Mutating a nanobody against a bacterial HicB-like antitoxin

The target is a bacterial HicB-like antitoxin of toxin-antitoxin system domain-containing protein: MADYSFTAVIEPDDDSFHAYVPALPGCHTFGDTIDEARANLIEAVELHIACLIEDGIEVPHEAGEPIVEKLHVLLPA

The starting nanobody, numbered sequentially along its chain, is: QVQLVESGGGLVQAGGSLRLSCAASGRTFSIYAMGWFRQAQGKEREFVATIFLSRGSTYYTNSVKGRFTISRDDATNTVYLQMNSLKPEDTAIYYCAANPDREGRAGVAIYAADYWGQGTQVTVSS

A model of the two together, with the target as the first chain:
Amino acid sequence: MADYSFTAVIEPDDDSFHAYVPALPGCHTFGDTIDEARANLIEAVELHIACLIEDGIEVPHEAGEPIVEKLHVLLPA
Amino acid sequence: QVQLVESGGGLVQAGGSLRLSCAASGRTFSIYAMGWFRQAQGKEREFVATIFLSRGSTYYTNSVKGRFTISRDDATNTVYLQMNSLKPEDTAIYYCAANPDREGRAGVAIYAADYWGQGTQVTVSS
Repeated sequence: MADYSFTAVIEPDDDSFHAYVPALPGCHTFGDTIDEARANLIEAVELHIACLIEDGIEVPHEAGEPIVEKLHVLLPA
Repeated sequence: QVQLVESGGGLVQAGGSLRLSCAASGRTFSIYAMGWFRQAQGKEREFVATIFLSRGSTYYTNSVKGRFTISRDDATNTVYLQMNSLKPEDTAIYYCAANPDREGRAGVAIYAADYWGQGTQVTVSS
């Protein structure tokens, strides 16, 4: 069993959550809660990877773990 | 069973516009998401845009944001891709794809879509 690791992004989208994997273009889903969006994204990633393997396409590697920070910037009026 | 038929491709000069159509037929009530992929000669298939039919949410690859718009007509089960400000780099075969609703779940990977169209050629000349 191969083990794959990808960065997932889950963000608010109106009254739900949008989820996607930046390293897998076209791998998008949503859910009514964060937990649902995560579960749906895992399923989507599994399907995406399976299709890449079936097509003989190399599964993408991430270039490393991203650093995610919140920046607070004040601009003069 | 779902059949997808693309149309609207053609030759256009850079800066021009085209509108692609994807008509879905068959058991379309179970389709949850539709989208567009493209494949340029000698390159891998690349995601362009998707629309989630139940919510109307749309997502685009970065290279087409602000130029392309995906939309739908519920009455005709047709999805459109309006392509503006076309560039030679947009030259490719454009494929329509559709995912079914899997027991009401929204787990969709449009790259792994169950249904694909035959493709329509878009050529942008400089």

All structures and outcomes here come from computation, and no affinity has been measured.

1. What does Y111D, in the binder's CDR3, do to the starting design? It is predicted to weaken binding. An aromatic ring gives way to a short acid, but neither version can be placed reliably on the target, so no contact explains the difference. The start remains the working design.

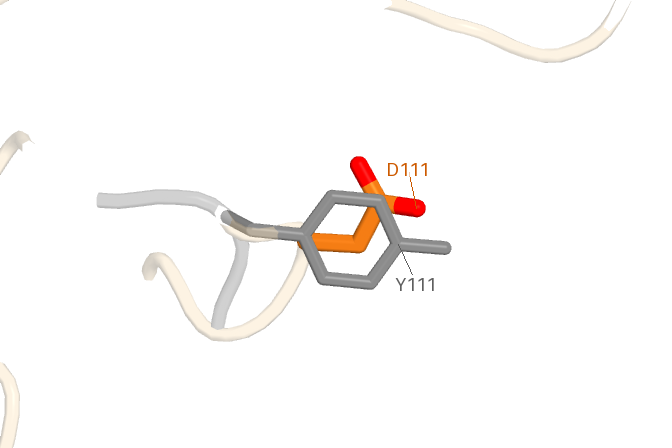
Y111D, with the old binder laid onto the new pose and no target residue near enough to draw; close-ups show the old side chain in gray, the new in orange and target residues in blue. Dashes in these pictures mark polar contacts in a single prediction; the description keeps to bonds found in a majority of the models.

2. How does S57L in CDR2 fare? It is predicted to be neutral. The binder's position on the target stays uncertain with either the small polar serine or the hydrophobic leucine, and the mutation is set aside.

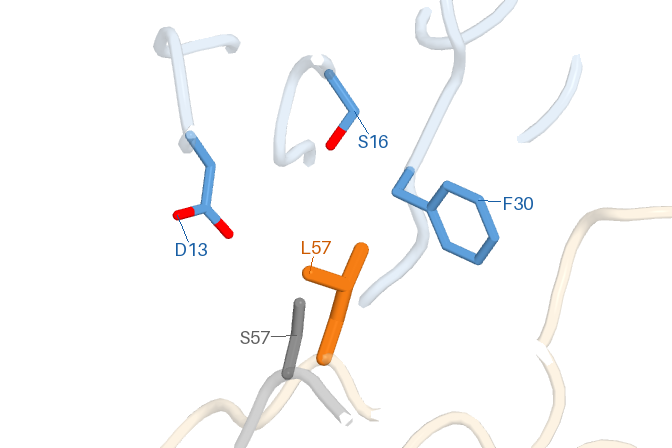
S57L with target D13, S16 and F30.

3. What follows from A106R and A109S together in CDR3? The pair is expected to enhance affinity, and a credible pose emerges. The backbone of R106 hydrogen-bonds to target T29. S109 lies against target C27 and H48, hydrogen-bonding to H48 and to the backbone of target G26, which a small hydroxyl-bearing side chain is well suited to do. The trial cannot divide the credit, and both mutations enter the working design.

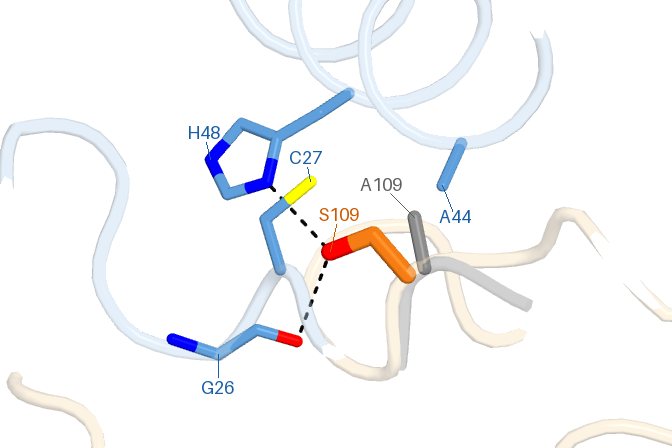
A109S with target G26, C27, A44 and H48.

4. What about P100L, earlier in CDR3? It is predicted to be beneficial and is kept. Neither residue touches the target consistently, and binder G107 loses a backbone hydrogen bond to target A44, so the contacts do not account for the gain. Removing proline's rigid ring may let the loop settle differently.

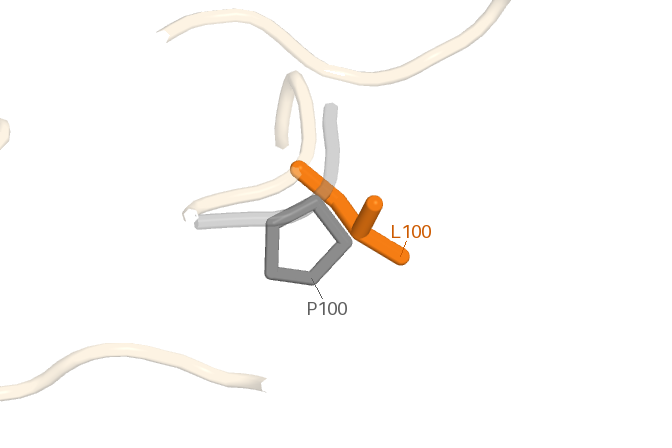
P100L, with no target residue close enough to draw.

5. What does S57L do in this background? Now it is predicted to strengthen binding, and it joins the working design. Both side chains rest on target F30, but leucine offers the ring more hydrophobic surface, an advantage that may count only once the binder has a settled pose.

Contacts also shift elsewhere. Binder F47 meets target H28, binder F52 meets target T29, and binder R55 trades a hydrogen bond with target S16 for a salt bridge with target D32. Binder E44 and R45 lose their links to target I57 and D55, respectively.

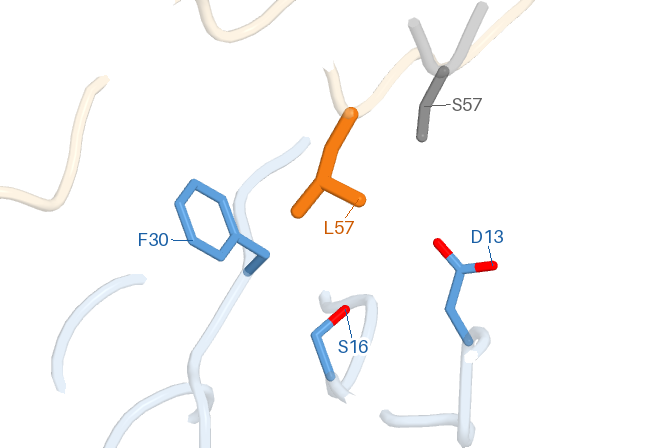
S57L with target D13, S16 and F30.

6. How is V108F in CDR3 received? It is expected to reduce affinity and is dropped. Valine only grazes target H28, T29, A44 and L47, and the larger ring makes no firmer contact. Binder R45 regains its salt bridge to target D55 and the R106 backbone bonds to target N40, while binder R105 leaves target L47. The bulk may nudge the loop out of place.

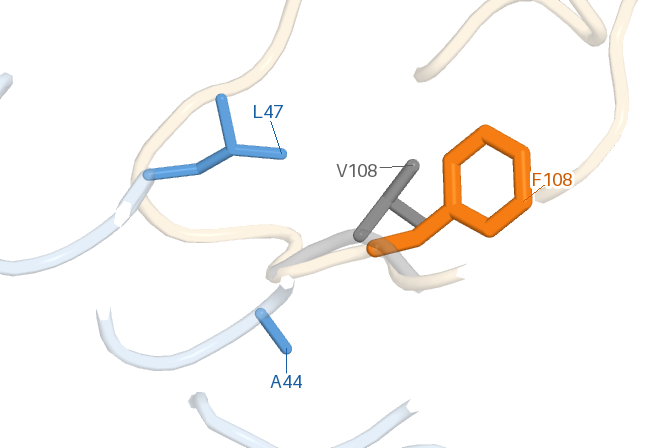
V108F with target A44 and L47.

7. What happens with F52R in CDR2? Binding is predicted to weaken sharply, so F52 stays. Its ring covers target H28, T29 and F30, whereas the arginine variant has no dependable pose. This stretch of strand seems to favor a flat, nonpolar partner over a flexible, charged one.

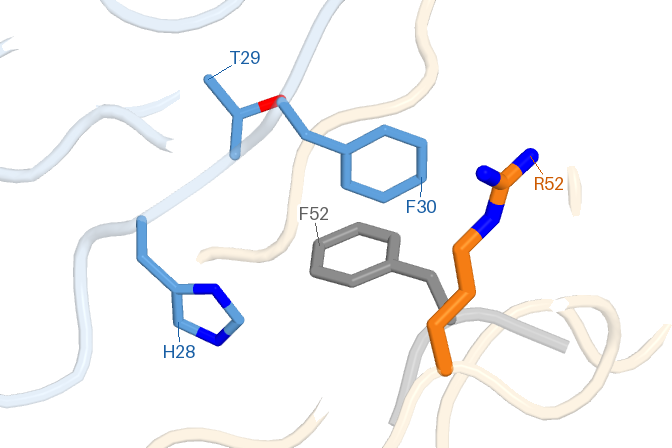
F52R with target H28, T29 and F30.

8. Where does Y111L lead? It is predicted to be strongly deleterious and is rejected. In the working design, tyrosine sits against H48, C51 and L52 on a target helix; with leucine, the pose becomes unreliable. Hydrophobicity alone appears insufficient without the breadth of a ring.

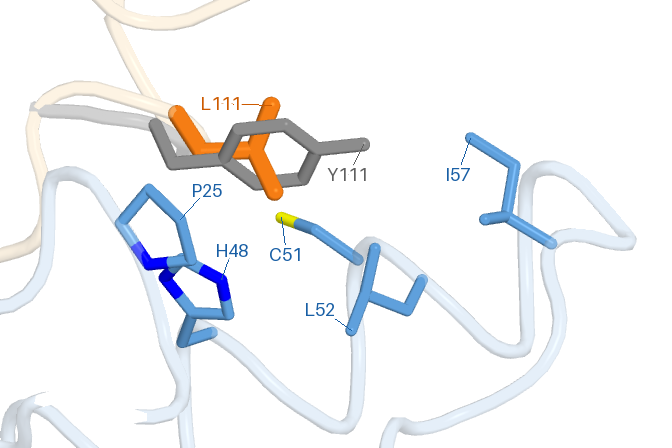
Y111L with target P25, H48, C51, L52 and I57.

9. What if Y59Q in CDR2 is combined with Y111S? Affinity is expected to fall steeply, and neither is kept. Y59 had leaned on target H18 and H28, and Y111 on target H48, C51 and L52. With both rings replaced by smaller polar groups, no clear pose remains, though either change could be responsible.

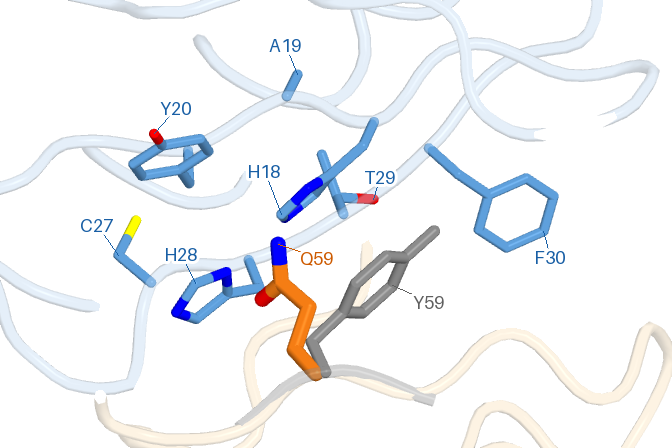
Y59Q, laid onto the earlier design's pose, with target H18, A19, Y20, C27, H28, T29 and F30.

10. How do D101E and Y111F perform together? They are predicted to strengthen binding, and both are carried forward. Position 101 in CDR3 has no lasting target contact with either acid. F111 retains tyrosine's contacts with target H48, C51 and L52, suggesting the hydroxyl is dispensable, while binder R105 loses touch with target L47. Neither mutation can be credited alone.

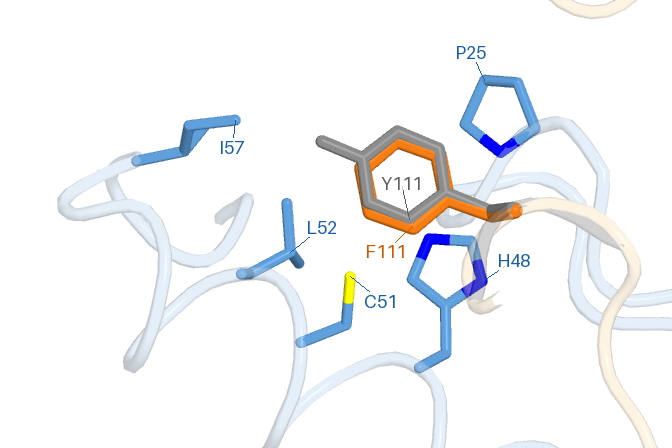
Y111F with target P25, H48, C51, L52 and I57.

11. What is the effect of S109R? It is expected to reduce affinity greatly, so serine stays. S109 nestles among target C27, A44 and H48, hydrogen-bonding to H48 and the G26 backbone. The arginine variant cannot be placed with confidence, probably because the side chain is too long for this niche.

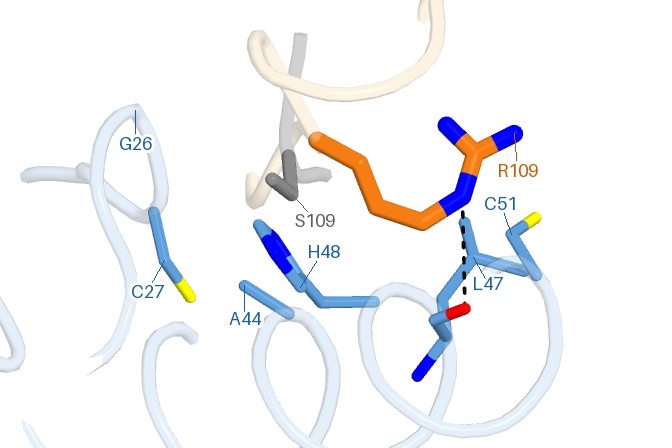
S109R with target G26, C27, A44, L47, H48 and C51.

12. And G107Y, nearby in CDR3? It is predicted to be highly deleterious and is discarded. The glycine backbone hydrogen-bonds to target E43, and with tyrosine the pose is no longer dependable. So close an approach may leave no room for a ring, or may need glycine's backbone freedom.

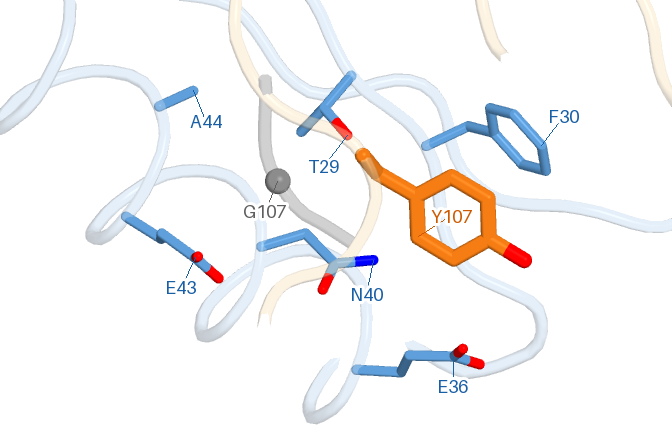
G107Y with target T29, F30, E36, N40, E43 and A44.

13. What comes of Y32D in CDR1 alongside Y59P? The pair is predicted to weaken binding and is not adopted. Binder position 32 loses its faint contact with target F30. P59 still touches target H18 and H28, while binder R55 gains a hydrogen bond to target S16 and binder L57 reaches H18. Losing aromatic surface or straining the backbone with proline could outweigh those additions.

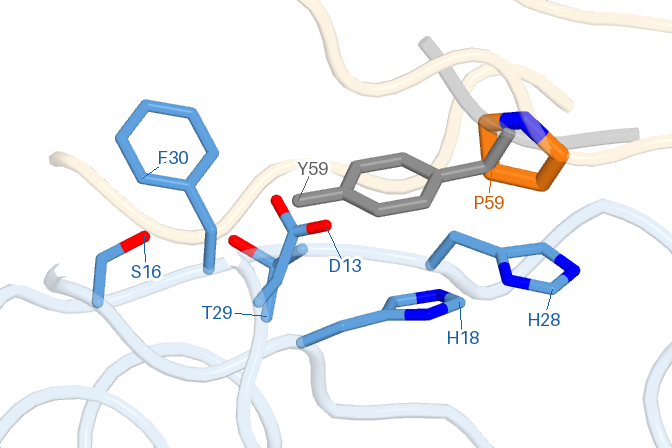
Y59P with target D13, S16, H18, H28, T29 and F30.

14. How do Y59F and R106K compare with the working design? They are expected to reduce affinity, and both are dropped. F59 preserves the contacts with target H18 and H28. K106 keeps the positive charge but loses the backbone hydrogen bond that R106 now makes to target E43, merely brushing T29, E36, N40 and E43. That loss is a plausible cause, though the missing hydroxyl at 59 may also matter.

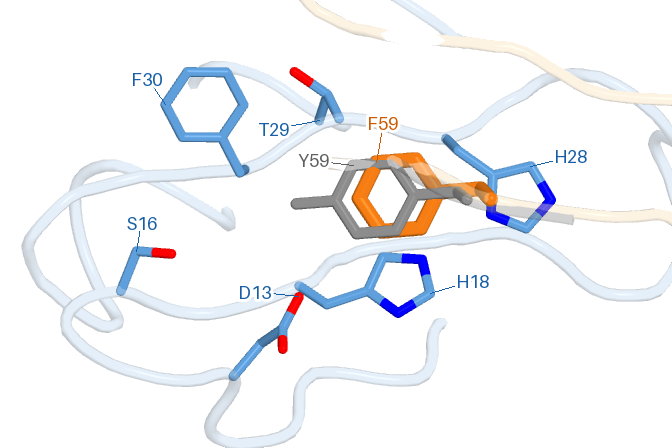
Y59F with target D13, S16, H18, H28, T29 and F30.

15. What results from Y59Q with S109N? A large loss of affinity is predicted, leaving the working design unchanged. No trustworthy pose survives replacing the ring against target H18 and H28 together with the serine bonded to target G26 and H48. Asparagine can hydrogen-bond but may be too bulky here; its effect cannot be separated from glutamine's.

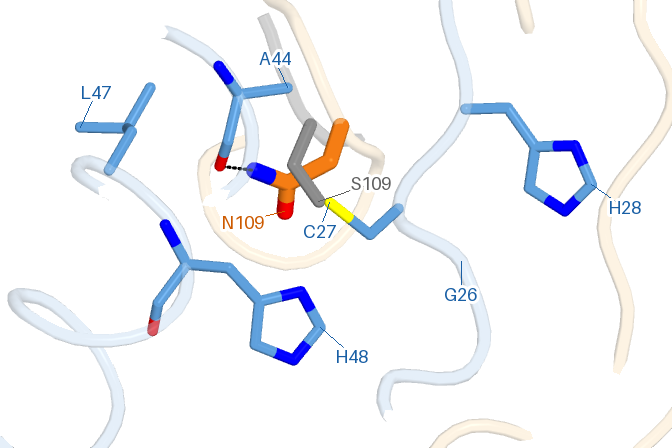
S109N with target G26, C27, H28, A44, L47 and H48.

16. What does R106Y do? It is predicted to weaken binding greatly and is rejected. The backbone hydrogen bond to target E43 disappears, and tyrosine only skims T29, N40 and E43. Since the lysine variant also lacks this bond, arginine may help position the loop in a way that charge or size alone does not.

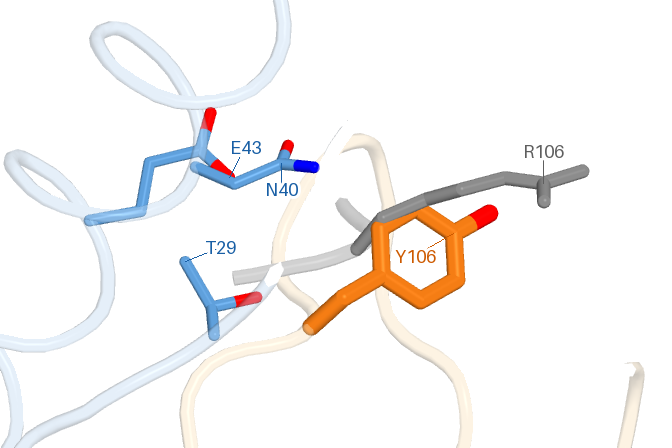
R106Y with target T29, N40 and E43.

17. How does the binder respond to S109H and F111I? The combination is predicted to be severely deleterious and is set aside. Serine's hydrogen bonds and phenylalanine's packing both center on target H48, and without them the pose is uncertain. Histidine may crowd the niche and isoleucine may cover too little of the helix, but this trial cannot apportion the loss.

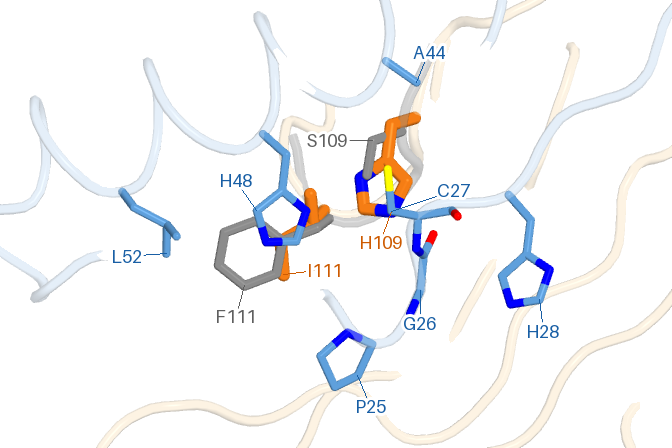
S109H and F111I with target P25, G26, C27, H28, A44, H48 and L52.

18. What about F111L alone? Affinity is expected to drop sharply, so F111 stays. Leucine reaches target H48 and L52 but misses C51. Binder S109 loses its hydrogen bond to target G26 and its contact with A44, and binder R105 loses its salt bridge to target E46. New contacts from binder Y32 to target F30 and from the R106 backbone to target T29 do not compensate. The ring seems to help seat the whole loop.

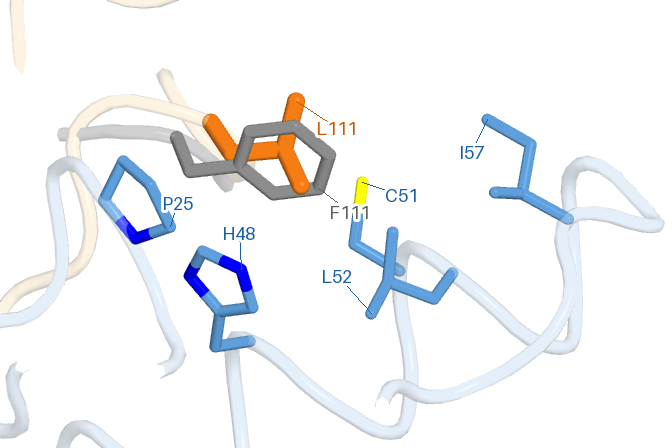
F111L with target P25, H48, C51, L52 and I57.

19. What changes with S54R in CDR2? It is predicted to be neutral and is not retained. Serine just grazes target F30, and arginine finds no consistent partner. Binder R102 gains contact with target L47, without evident benefit.

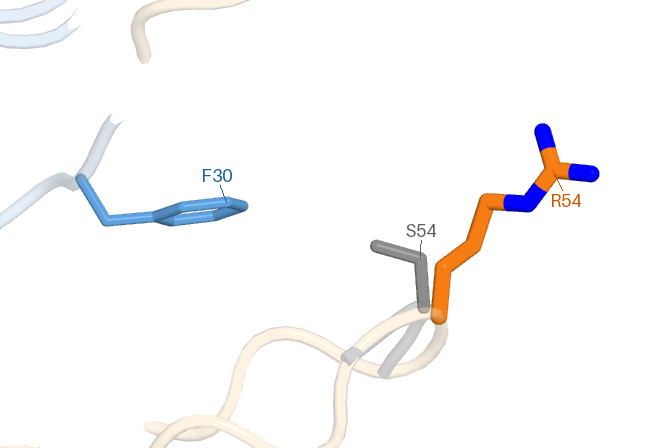
S54R with target F30.

The best design is the one reached in trial 10, carrying S57L, P100L, D101E, A106R, A109S and Y111F. It has a confidently modelled interface and is predicted to bind far more strongly than the start.

Its sequence is: QVQLVESGGGLVQAGGSLRLSCAASGRTFSIYAMGWFRQAQGKEREFVATIFLSRGLTYYTNSVKGRFTISRDDATNTVYLQMNSLKPEDTAIYYCAANLEREGRRGVSIFAADYWGQGTQVTVSS

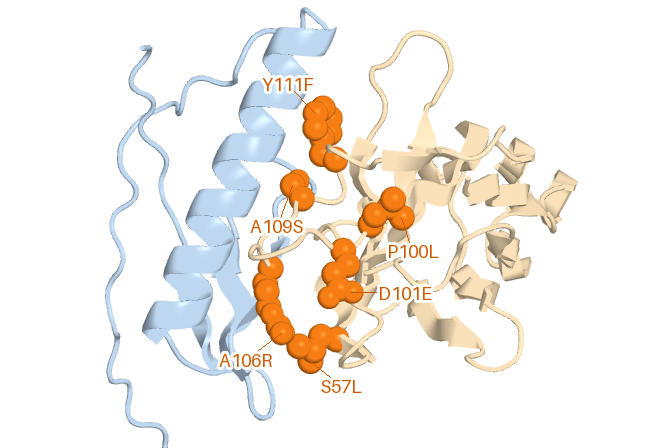
The final complex, with the target pale blue, the binder pale orange and side chains that differ from the start as orange spheres.

What does this target want from a binder? Along its strands, the predictions favor aromatic and hydrophobic cover: binder F52 over target H28, T29 and F30, binder L57 on F30, and binder Y59 against H18 and H28. Framework F47 adds contact with target P25, G26 and H28, while binder R55 pairs with target D15 and D32.

From CDR3, they favor an aromatic ring at 111 against target H48, C51 and L52, and a small serine at 109 bonded to target G26 and H48. Arginine at 106 and glycine at 107 present their backbones to target E43. In support, binder R105 pairs with target E46, binder I110 bonds backbone to backbone with target G26, and binder A112 rests on target L47 and C51. Leucine is preferred to proline at 100, despite making no steady contact.

The predictions argue against bulky side chains at binder positions 107 to 109, tyrosine at 106, arginine at 52, and loss of the ring at 111, even to another hydrophobic residue.